Variants of an antibody Fv against an RPAP2 homolog

The target was the RNA polymerase II subunit B1 CTD phosphatase RPAP2 homolog from Cyclorrhapha.

Target sequence: MTTEKGEQLRQQLIAAVVKKRAAIARAHEIVIRLMEPGIPEPEFLSLLWGIDPSNYSDIVDERDINKLCGYPLCSNILENVPKQKYSISASKNKVYDLTERKKFCCGYCFKASEYIKAQVPVSPLWLRDREVRPKFQLLPRDTT

Starting Fv, numbered sequentially along each chain: VH: EVTLKESGPALVKPTQTLTLTCTFSGFSLSSIGMRAGWIRQPPGKALEWLANILLRDKKSYNPSLKNRLTISKDTSKNQVVLTMTNMDPVDTATYYCARLEGFAFAVWGQGTMVTVSS VL: DIQMTQSPSSLSASVGDRVTITCLASEDIYASLAWYQQKPGKAPKLLIYAAYILQSGVPSRFSGSGSGTDYTLTISSLQPEDFATYYCQQYLFSPWTFGGGTKVEIK

This is the structural model for those sequences.
């Protein structure tokens, strides 16, 4: 490979690394954004396109550290939630893992969070400029 | 109703350190409730974001000011404090504090004019 | 850093006119955008947050629209009290950045 072609390849590789690092850095800033209470629905739905499921899990975990409900649209404080890892149902003779449920203020917020997380794309963040943005849907609140 | 008021010197000499205090009134204080930022505006120019203080004293700063800024809060006094080192005449501006509600600056102080000259 | 480009930098309009102000972000800001009104000698006032949501107490003639990098503030029927400078601001990516402002003058 000529010195000119070798330099062109190196420039292309540098540009690819920069693009990837930028996308990862932006996703981290979105994680920080969603750790705060009070995010409006339109903004939340927009932000989901900038993160992956691992980022979403980080949001839930960081909110738990700050004693906020894990569901980013919820501003409730995590008080009086179970501290145990497991629940035993004598009637069903089963043990339930409460590790993730403990990060949410209520059952709705837990289910709503799982529902939206399942819609977050798994594709690499830096490749999404050529993908069709999904229409993210929130879990309906049952008011019947 | 929440109100904010900035206090500090109106005149600062070049190289001196500016300390501005934002005092919150009209609410029960909690660390979640004291999410705030500082913004400045040179005479006749656009607004410039300086710093935020968020949950668990998480802080962010405008990197263009090269570590000249320190933001802190004192929940016992309902205050947020901005310190800016090595003042220069280009730093002459009205300085505002503002309270975050959600992620926007929903409540602003009246502003304090700071002039930097010898 | 995310640059916020407002246009126009100034405009003159008559009472009752529909006024639009645009704000262009240098990259996607995911609707994390606010609009502020500032009258001479006064602090800015939040009009709209999350690109679309009207702050409590703001008249319904103000509205926000747009997505991605392109956002618009609309005043549906300009009133004499709307003489002010308007700023957009992104509040997602550090540093948080404001547009250069749009001065609205009433003729």
């Amino acid at each position: 490979m000529t010195t000119e072609k070798g330099e062109q390849l190196r420039q292309q590789l540098i540009a690819a690394v920069v693009k990837k690092r930028a996308a990862i850095a932006r996703a981290h800033e979105i994680v920080i954004r969603l750790m705060e209470p009070g995010i409006p629905e339109p903004e939340f739905l927009s932000l989901l396109w900038g993160i992956d499921p691992s980022n979403y899990s980080d949001i839930v975990d960081e909110r738990d550290i700050n004693k906020l409900c894990g569901y980013p649209l919820c501003s409730n404080i995590l008080e009086n939630v179970p501290k145990q890892k497991y629940s035993i149902s004598a009637s069903k003779n089963k043990v339930y893992d409460l590790t993730e449920r403990k990060k949410f203020c209520c059952g709705y917020c837990f289910k709503a969070s799982e529902y939206i997380k399942a819609q977050v794309p798994v594709s690499p963040l830096w490749l999404r400029d050529r993908e069709v943005r999904p229409k993210f849907q929130l879990l309906p609140r049952d008011t019947t | 109703e929440v109100t904010l008021k900035e206090s500090g010197p109106a005149l600062v000499k070049p190289t001196q350190t500016l300390t501005l205090t934002c005092t919150f009134s009209g609410f029960s204080l909690s660390s979640i409730g004291m999410r705030a930022g500082w913004i400045r505006q040179p005479p006749g120019k656009a607004l410039e974001w300086l710093a935020n203080i968020l949950l668990r004293d998480k802080k962010s700063y405008n990197p263009s000011l090269k570590n000249r800024l320190t933001i802190s809060k004192d929940t016992s006094k309902n205050q947020v404090v901005l310190t800016m080192t090595n003042m220069d005449p280009v730093d002459t501006a009205t300085y505002y504090c503002a309270r975050l509600e959600g992620f926007a600056f929903a409540v602003w102080g009246q502003g304090t004019m700071v002039t930097v000259s010898s | 850093d995310i640059q916020m480009t407002q246009s126009p930098s100034s405009l003159s309009a008559s009472v009752g006119d529909r006024v639009t102000i645009t704000c262009l972000a240098s990259e996607d800001i995911y609707a994390s955008l606010a609009w502020y009104q500032q009258k001479p000698g006064k602090a800015p006032k939040l009009l709209i947050y999350a690109a679309y949501i009207l702050q409590s107490g703001v008249p319904s003639r103000f509205s926000g629209s747009g997505s991605g990098t392109d956002y618009t503030l609309t005043i549906s029927s300009l009133q004499p009290e709307d003489f002010a400078t308007y700023y957009c601001q992104q509040y997602l990516f550090s540093p948080w950045t404001f547009g250069g402002g749009t001065k609205v003058e009433i003729k």

All structures and binding effects described here were inferred by computation, and none was measured.

(1) VL S32W ranked worse than the starting design, which remained the parent. The serine, in CDR-L1, had lain against target E43 and formed a hydrogen bond with it. The candidate could not be placed on the target with confidence, so its contacts were unknown. A bulky indole probably fitted poorly where a small side chain had sat close to a target helix.

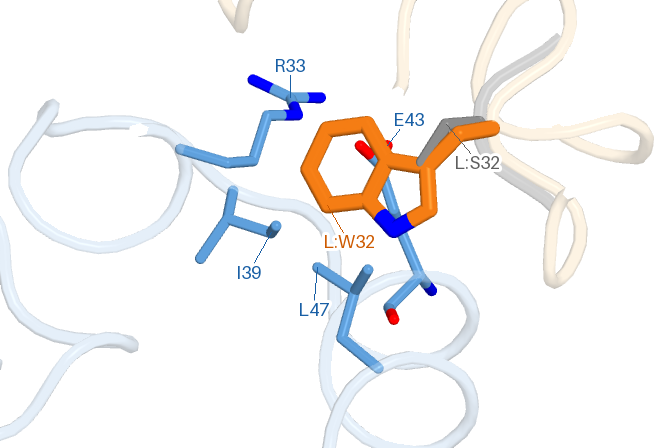
VL S32W laid onto the parent's pose, with the old side chain in gray, the new one in orange and target R33, I39, E43 and L47 in blue. Each close-up shows one of several predicted models, with close polar atoms joined by dashes; the discussion ignores those that don't recur across predictions.

(2) With VL F93G, predicted affinity fell, and the change was dropped. The CDR-L3 phenylalanine had rested on target R26, E29 and I30, where a ring can cover both the isoleucine and the aliphatic stems of the charged residues. No reliable pose emerged for the candidate. Glycine presumably gave up that packing and may also have loosened the loop.

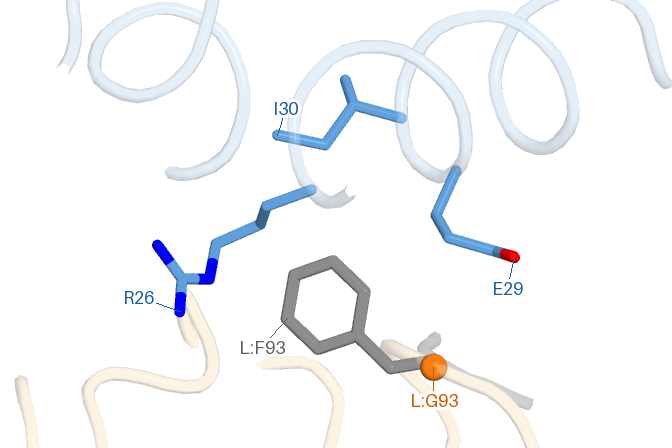
VL F93G with target R26, E29 and I30.

(3) The predicted effect of VL S32N/S94R was negative, and the parent was kept. VL S32 had hydrogen-bonded to target E43, while VL S94 in CDR-L3 had made a backbone hydrogen bond to target E29. The new binding geometry was uncertain. Asparagine may have been too large, or arginine may have been repelled by target R26 and R33, but the two effects could not be separated.

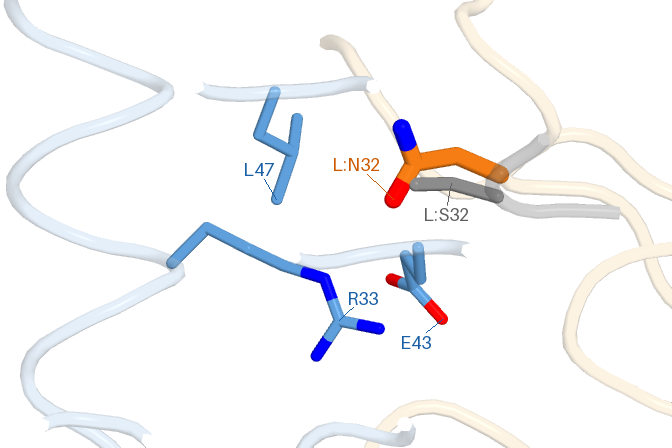
VL S32N superimposed on the parent's pose, with target R33, E43 and L47.

(4) Combining VH R35E with VL S32A reduced predicted binding, so neither was retained. VH R35 in CDR-H1 had formed a salt bridge with target E36, and glutamate would replace that attraction with repulsion. Alanine removed the hydroxyl with which VL S32 could bond to target E43. Either could have contributed, although there was no dependable model of the complex to show it.

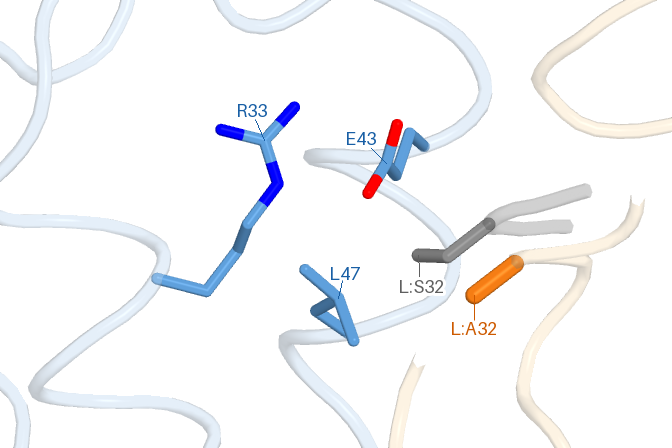
VL S32A with target R33, E43 and L47.

(5) VL E27D ranked worse than the parent and was set aside. The CDR-L1 glutamate had made a salt bridge with target R26. Aspartate keeps the charge but is one methylene shorter, so it may have reached the arginine less easily. This remained an inference, because the candidate's position on the target was unresolved.

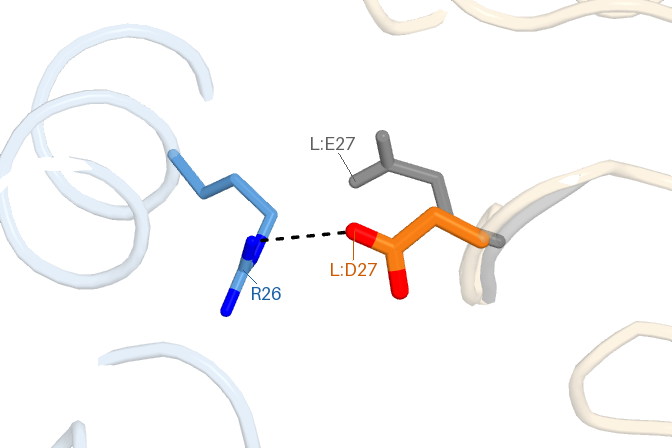
VL E27D with target R26.

(6) Predicted affinity fell with VL L92R, leaving the parent in place. The leucine, in CDR-L3, had nestled against target I30, R33 and L47, whereas the arginine's contacts could not be assigned reliably. A positive charge was probably ill suited to a largely hydrophobic patch that already held an arginine.

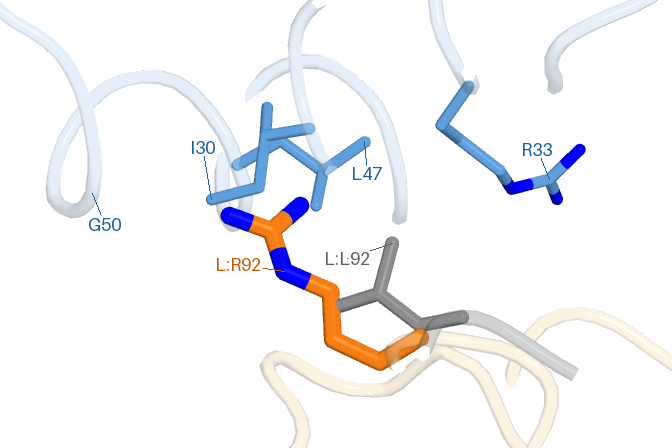
VL L92R laid onto the parent's pose, with target I30, R33, L47 and G50.

(7) VH G102V together with VL Y30W had a negative predicted effect and was not carried forward. VH G102 in CDR-H3 had only grazed target G38, while VL Y30 in CDR-L1 had lain across target S46, L47, W49 and G50. The candidate gave no trustworthy pose. Valine may have strained a loop shaped around glycine, or tryptophan may have overfilled the tyrosine's site.

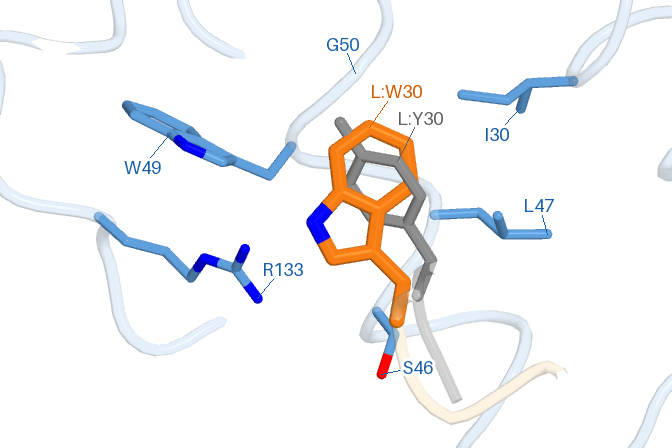
VL Y30W with target I30, S46, L47, W49, G50 and R133.

(8) VL I29V improved predicted binding, and this candidate became the parent. Neither isoleucine nor valine at this CDR-L1 position touched the target consistently, so the contacts did not explain the gain. The smaller side chain might have adjusted the loop that presents VL E27, D28 and Y30.

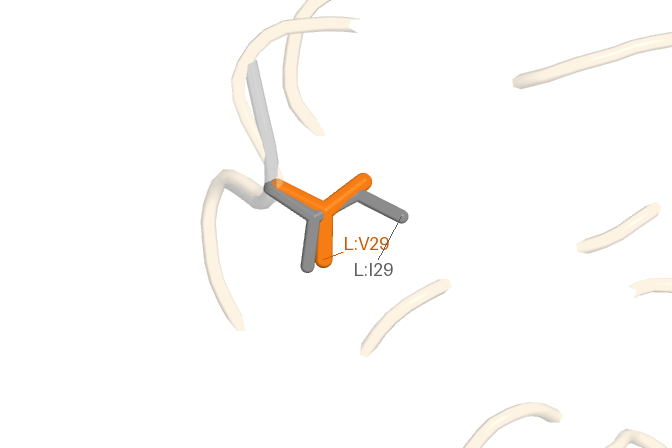
VL I29V, with no target residue near enough to be drawn.

(9) VL Y30N/F93Y ranked far worse than the new parent and was discarded. VL Y30 had covered target I30, S46, L47, W49 and G50, and VL F93 had covered target R26, E29 and I30. The candidate could not be positioned convincingly. Asparagine seemed too small and polar to replace the tyrosine's broad packing, and the added hydroxyl at VL 93 may have been hard to bury. The share due to each change was unknown.

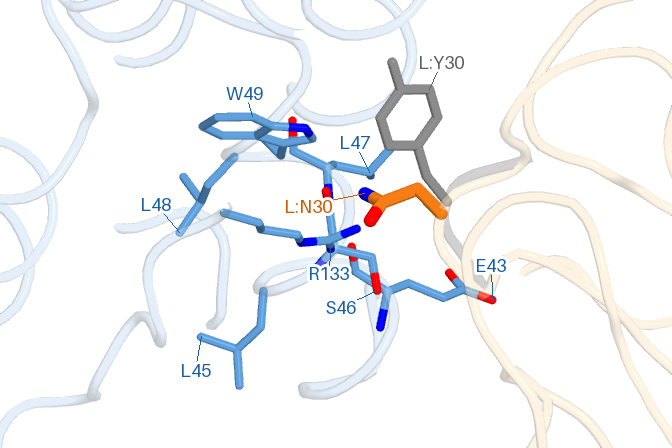
VL Y30N overlaid on the parent's pose, with target residues including S46, L47 and W49.

(10) With VH L55W, predicted affinity rose sharply, and the candidate replaced the parent. The CDR-H2 leucine had touched target E36 and P37 in the starting design but had no persistent contact in the parent. Tryptophan packed against the target loop residues P37 and L68, a nonpolar surface suited to a flat ring. Elsewhere, VH I32 met target I77, VH R35 hydrogen-bonded to the backbone of target P37, and VL Y91 gained a backbone hydrogen bond to target R33. The benefit may therefore have reflected a wider settling of this particular parent onto the target as well as local packing.

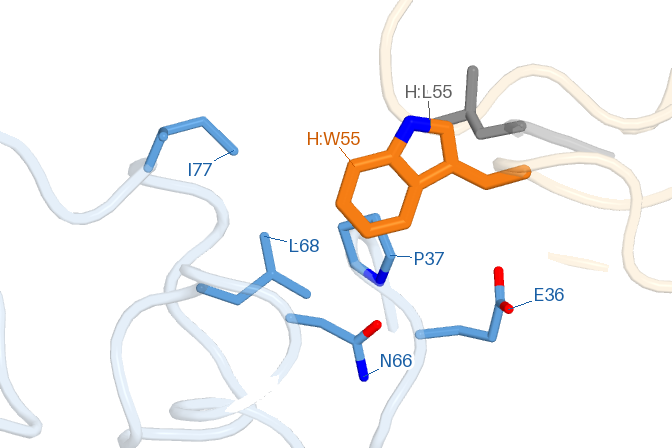
VH L55W with target E36, P37, N66, L68 and I77.

(11) Predicted binding was reduced by VL W96Q, which was not kept. The CDR-L3 tryptophan had only brushed target R33, and glutamine made no lasting contact. VL A50 also lost its packing against target P42. With so little direct contact at stake, the tryptophan more likely served to support the neighbouring loops, as residues here often do at the junction of VH and VL.

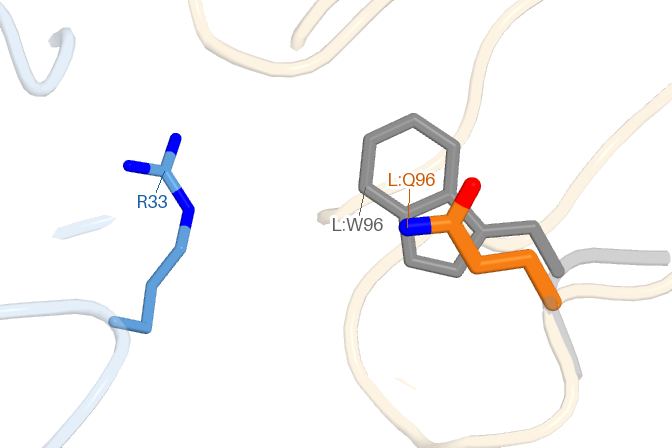
VL W96Q with target R33.

(12) VH K58L/F103R ranked better, and both changes passed into the parent. VH K58 in CDR-H2 had made marginal contact with target I32 and E36, and leucine held no steady contact. In CDR-H3, VH F103 had packed against target R33, E36 and I39. Arginine still lay against target R33, despite the like charge, and formed a salt bridge with target E36. VL S94 regained its backbone hydrogen bond to target E29. Meanwhile, VH R35 lost its salt bridge with target E36, VH I32 left target I77, and VL S32 lost its hydrogen bond to target E43. The new arginine appeared to take over as the partner of target E36, but neither change was tested alone, so the gain belonged to the pair.

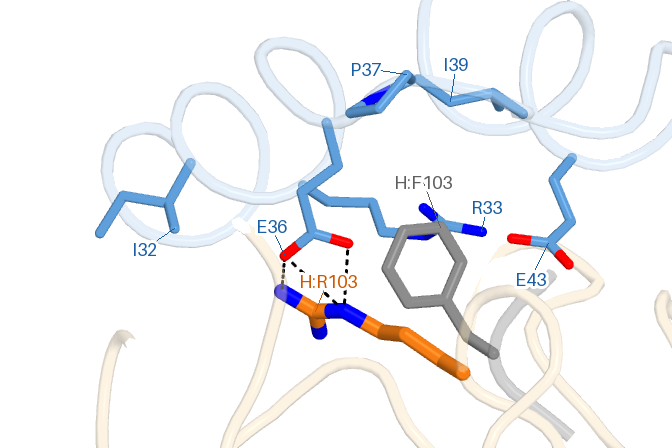
VH F103R with target I32, R33, E36, P37, I39 and E43.

(13) The reversion VH W55L left predicted binding essentially unchanged, and the parent kept its tryptophan. The indole had contacted target E36, P37, N66 and L68, whereas leucine reached only P37. The smaller footprint did not account for the neutral result, given the large gain in candidate 10. Tryptophan may have mattered less once VH K58L/F103R was present.

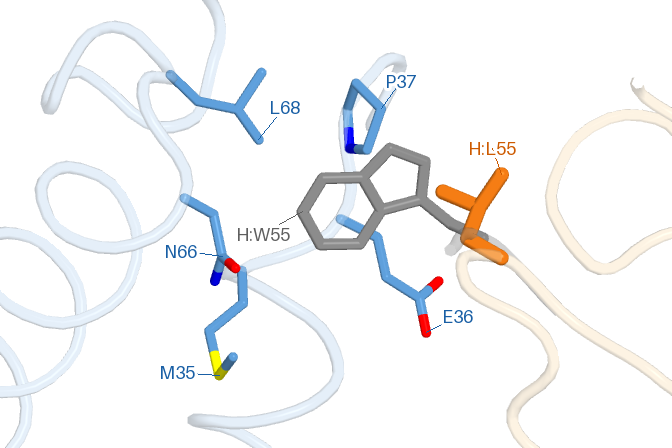
VH W55L with target M35, E36, P37, N66 and L68.

(14) For VL Y91F/F93V, the predicted effect was negative, and the parent stood. VL Y91 in CDR-L3 had packed against and hydrogen-bonded to target E43, which phenylalanine, lacking the hydroxyl, scarcely reached. Valine at VL 93 kept contact with target R26 but not E29 or I30. VL Y30, A50 and Y52 also lost their packing against target S46, P40 and P42, respectively. VL Y49 gained a hydrogen bond to target E43, and VH R35 recovered its salt bridge with target E36 while approaching the like-charged target R33. The thinner VL packing probably outweighed the new bonds, although neither change could be singled out.

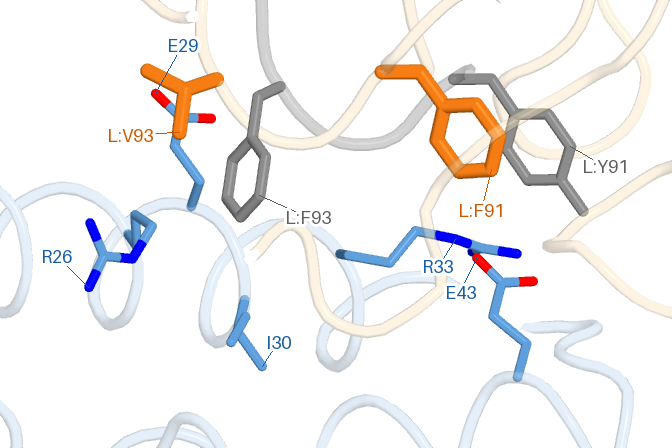
VL Y91F/F93V with target R26, E29, I30, R33 and E43.

(15) VH W55F ranked about level with the parent and was not adopted. Phenylalanine preserved the tryptophan's contacts with target E36, P37 and L68 and lost that with N66. Together with candidate 13, this suggested that the parent tolerated hydrophobic side chains of several sizes here, all of which reached target P37.

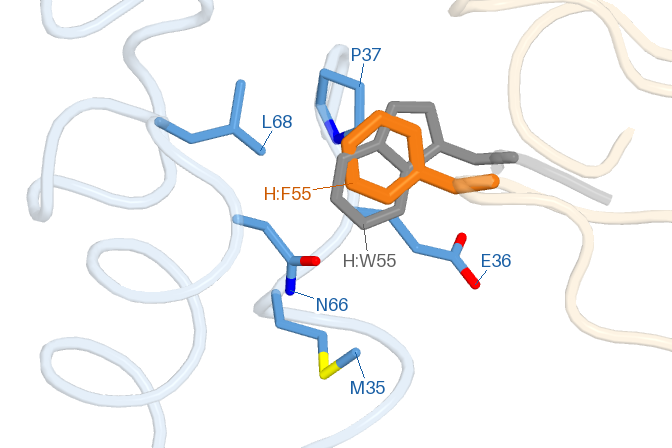
VH W55F with target M35, E36, P37, N66 and L68.

The best design overall was candidate 12, carrying VH L55W/K58L/F103R and VL I29V. It ranked far better than the starting design, and its interface was predicted with confidence.

Final Fv: VH: EVTLKESGPALVKPTQTLTLTCTFSGFSLSSIGMRAGWIRQPPGKALEWLANILWRDLKSYNPSLKNRLTISKDTSKNQVVLTMTNMDPVDTATYYCARLEGRAFAVWGQGTMVTVSS VL: DIQMTQSPSSLSASVGDRVTITCLASEDVYASLAWYQQKPGKAPKLLIYAAYILQSGVPSRFSGSGSGTDYTLTISSLQPEDFATYYCQQYLFSPWTFGGGTKVEIK

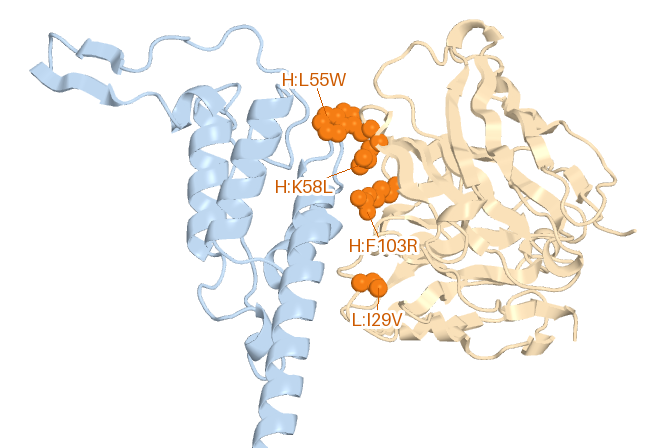
The final complex, with the target in pale blue, the Fv in pale orange and the side chains that differ from the start as orange spheres.

Against this target's helices, the predictions favored aromatic and hydrophobic side chains from VL. These were tyrosine at VL 30 over target I30, S46, L47, W49 and G50, leucine at VL 92 against target I30, R33 and L47, and phenylalanine at VL 93 across target R26, E29 and I30. Polar contacts surrounded this packing, with VL E27 and D28 pairing with target R26 and R133, VL Y91 bonding to target E43, and VL S94 making a backbone bond to target E29. VL Y49, A50, Y52 and I53 covered target P40 and P42, although these positions, like VL D28, were never varied.

On the VH side, the favored design placed a hydrophobic residue at VH 55 on target P37. Tryptophan gave a large predicted gain in one parent, while leucine and phenylalanine did about as well as tryptophan in the final one. Arginine at VH 103, introduced with leucine at VH 58, paired with target E36, and the unvaried VH R56 hydrogen-bonded to target N66. Among residues with little or no target contact, valine was preferred at VL 29 and tryptophan at VL 96.

The predictions argued against a bulky ring at VL 32, a shorter acid at VL 27, a positive charge at VL 92 and removal of the side chain at VL 93. Replacing VL Y30 or Y91, or reversing the charge of VH R35, also appeared unfavorable, although that evidence came only from combined changes.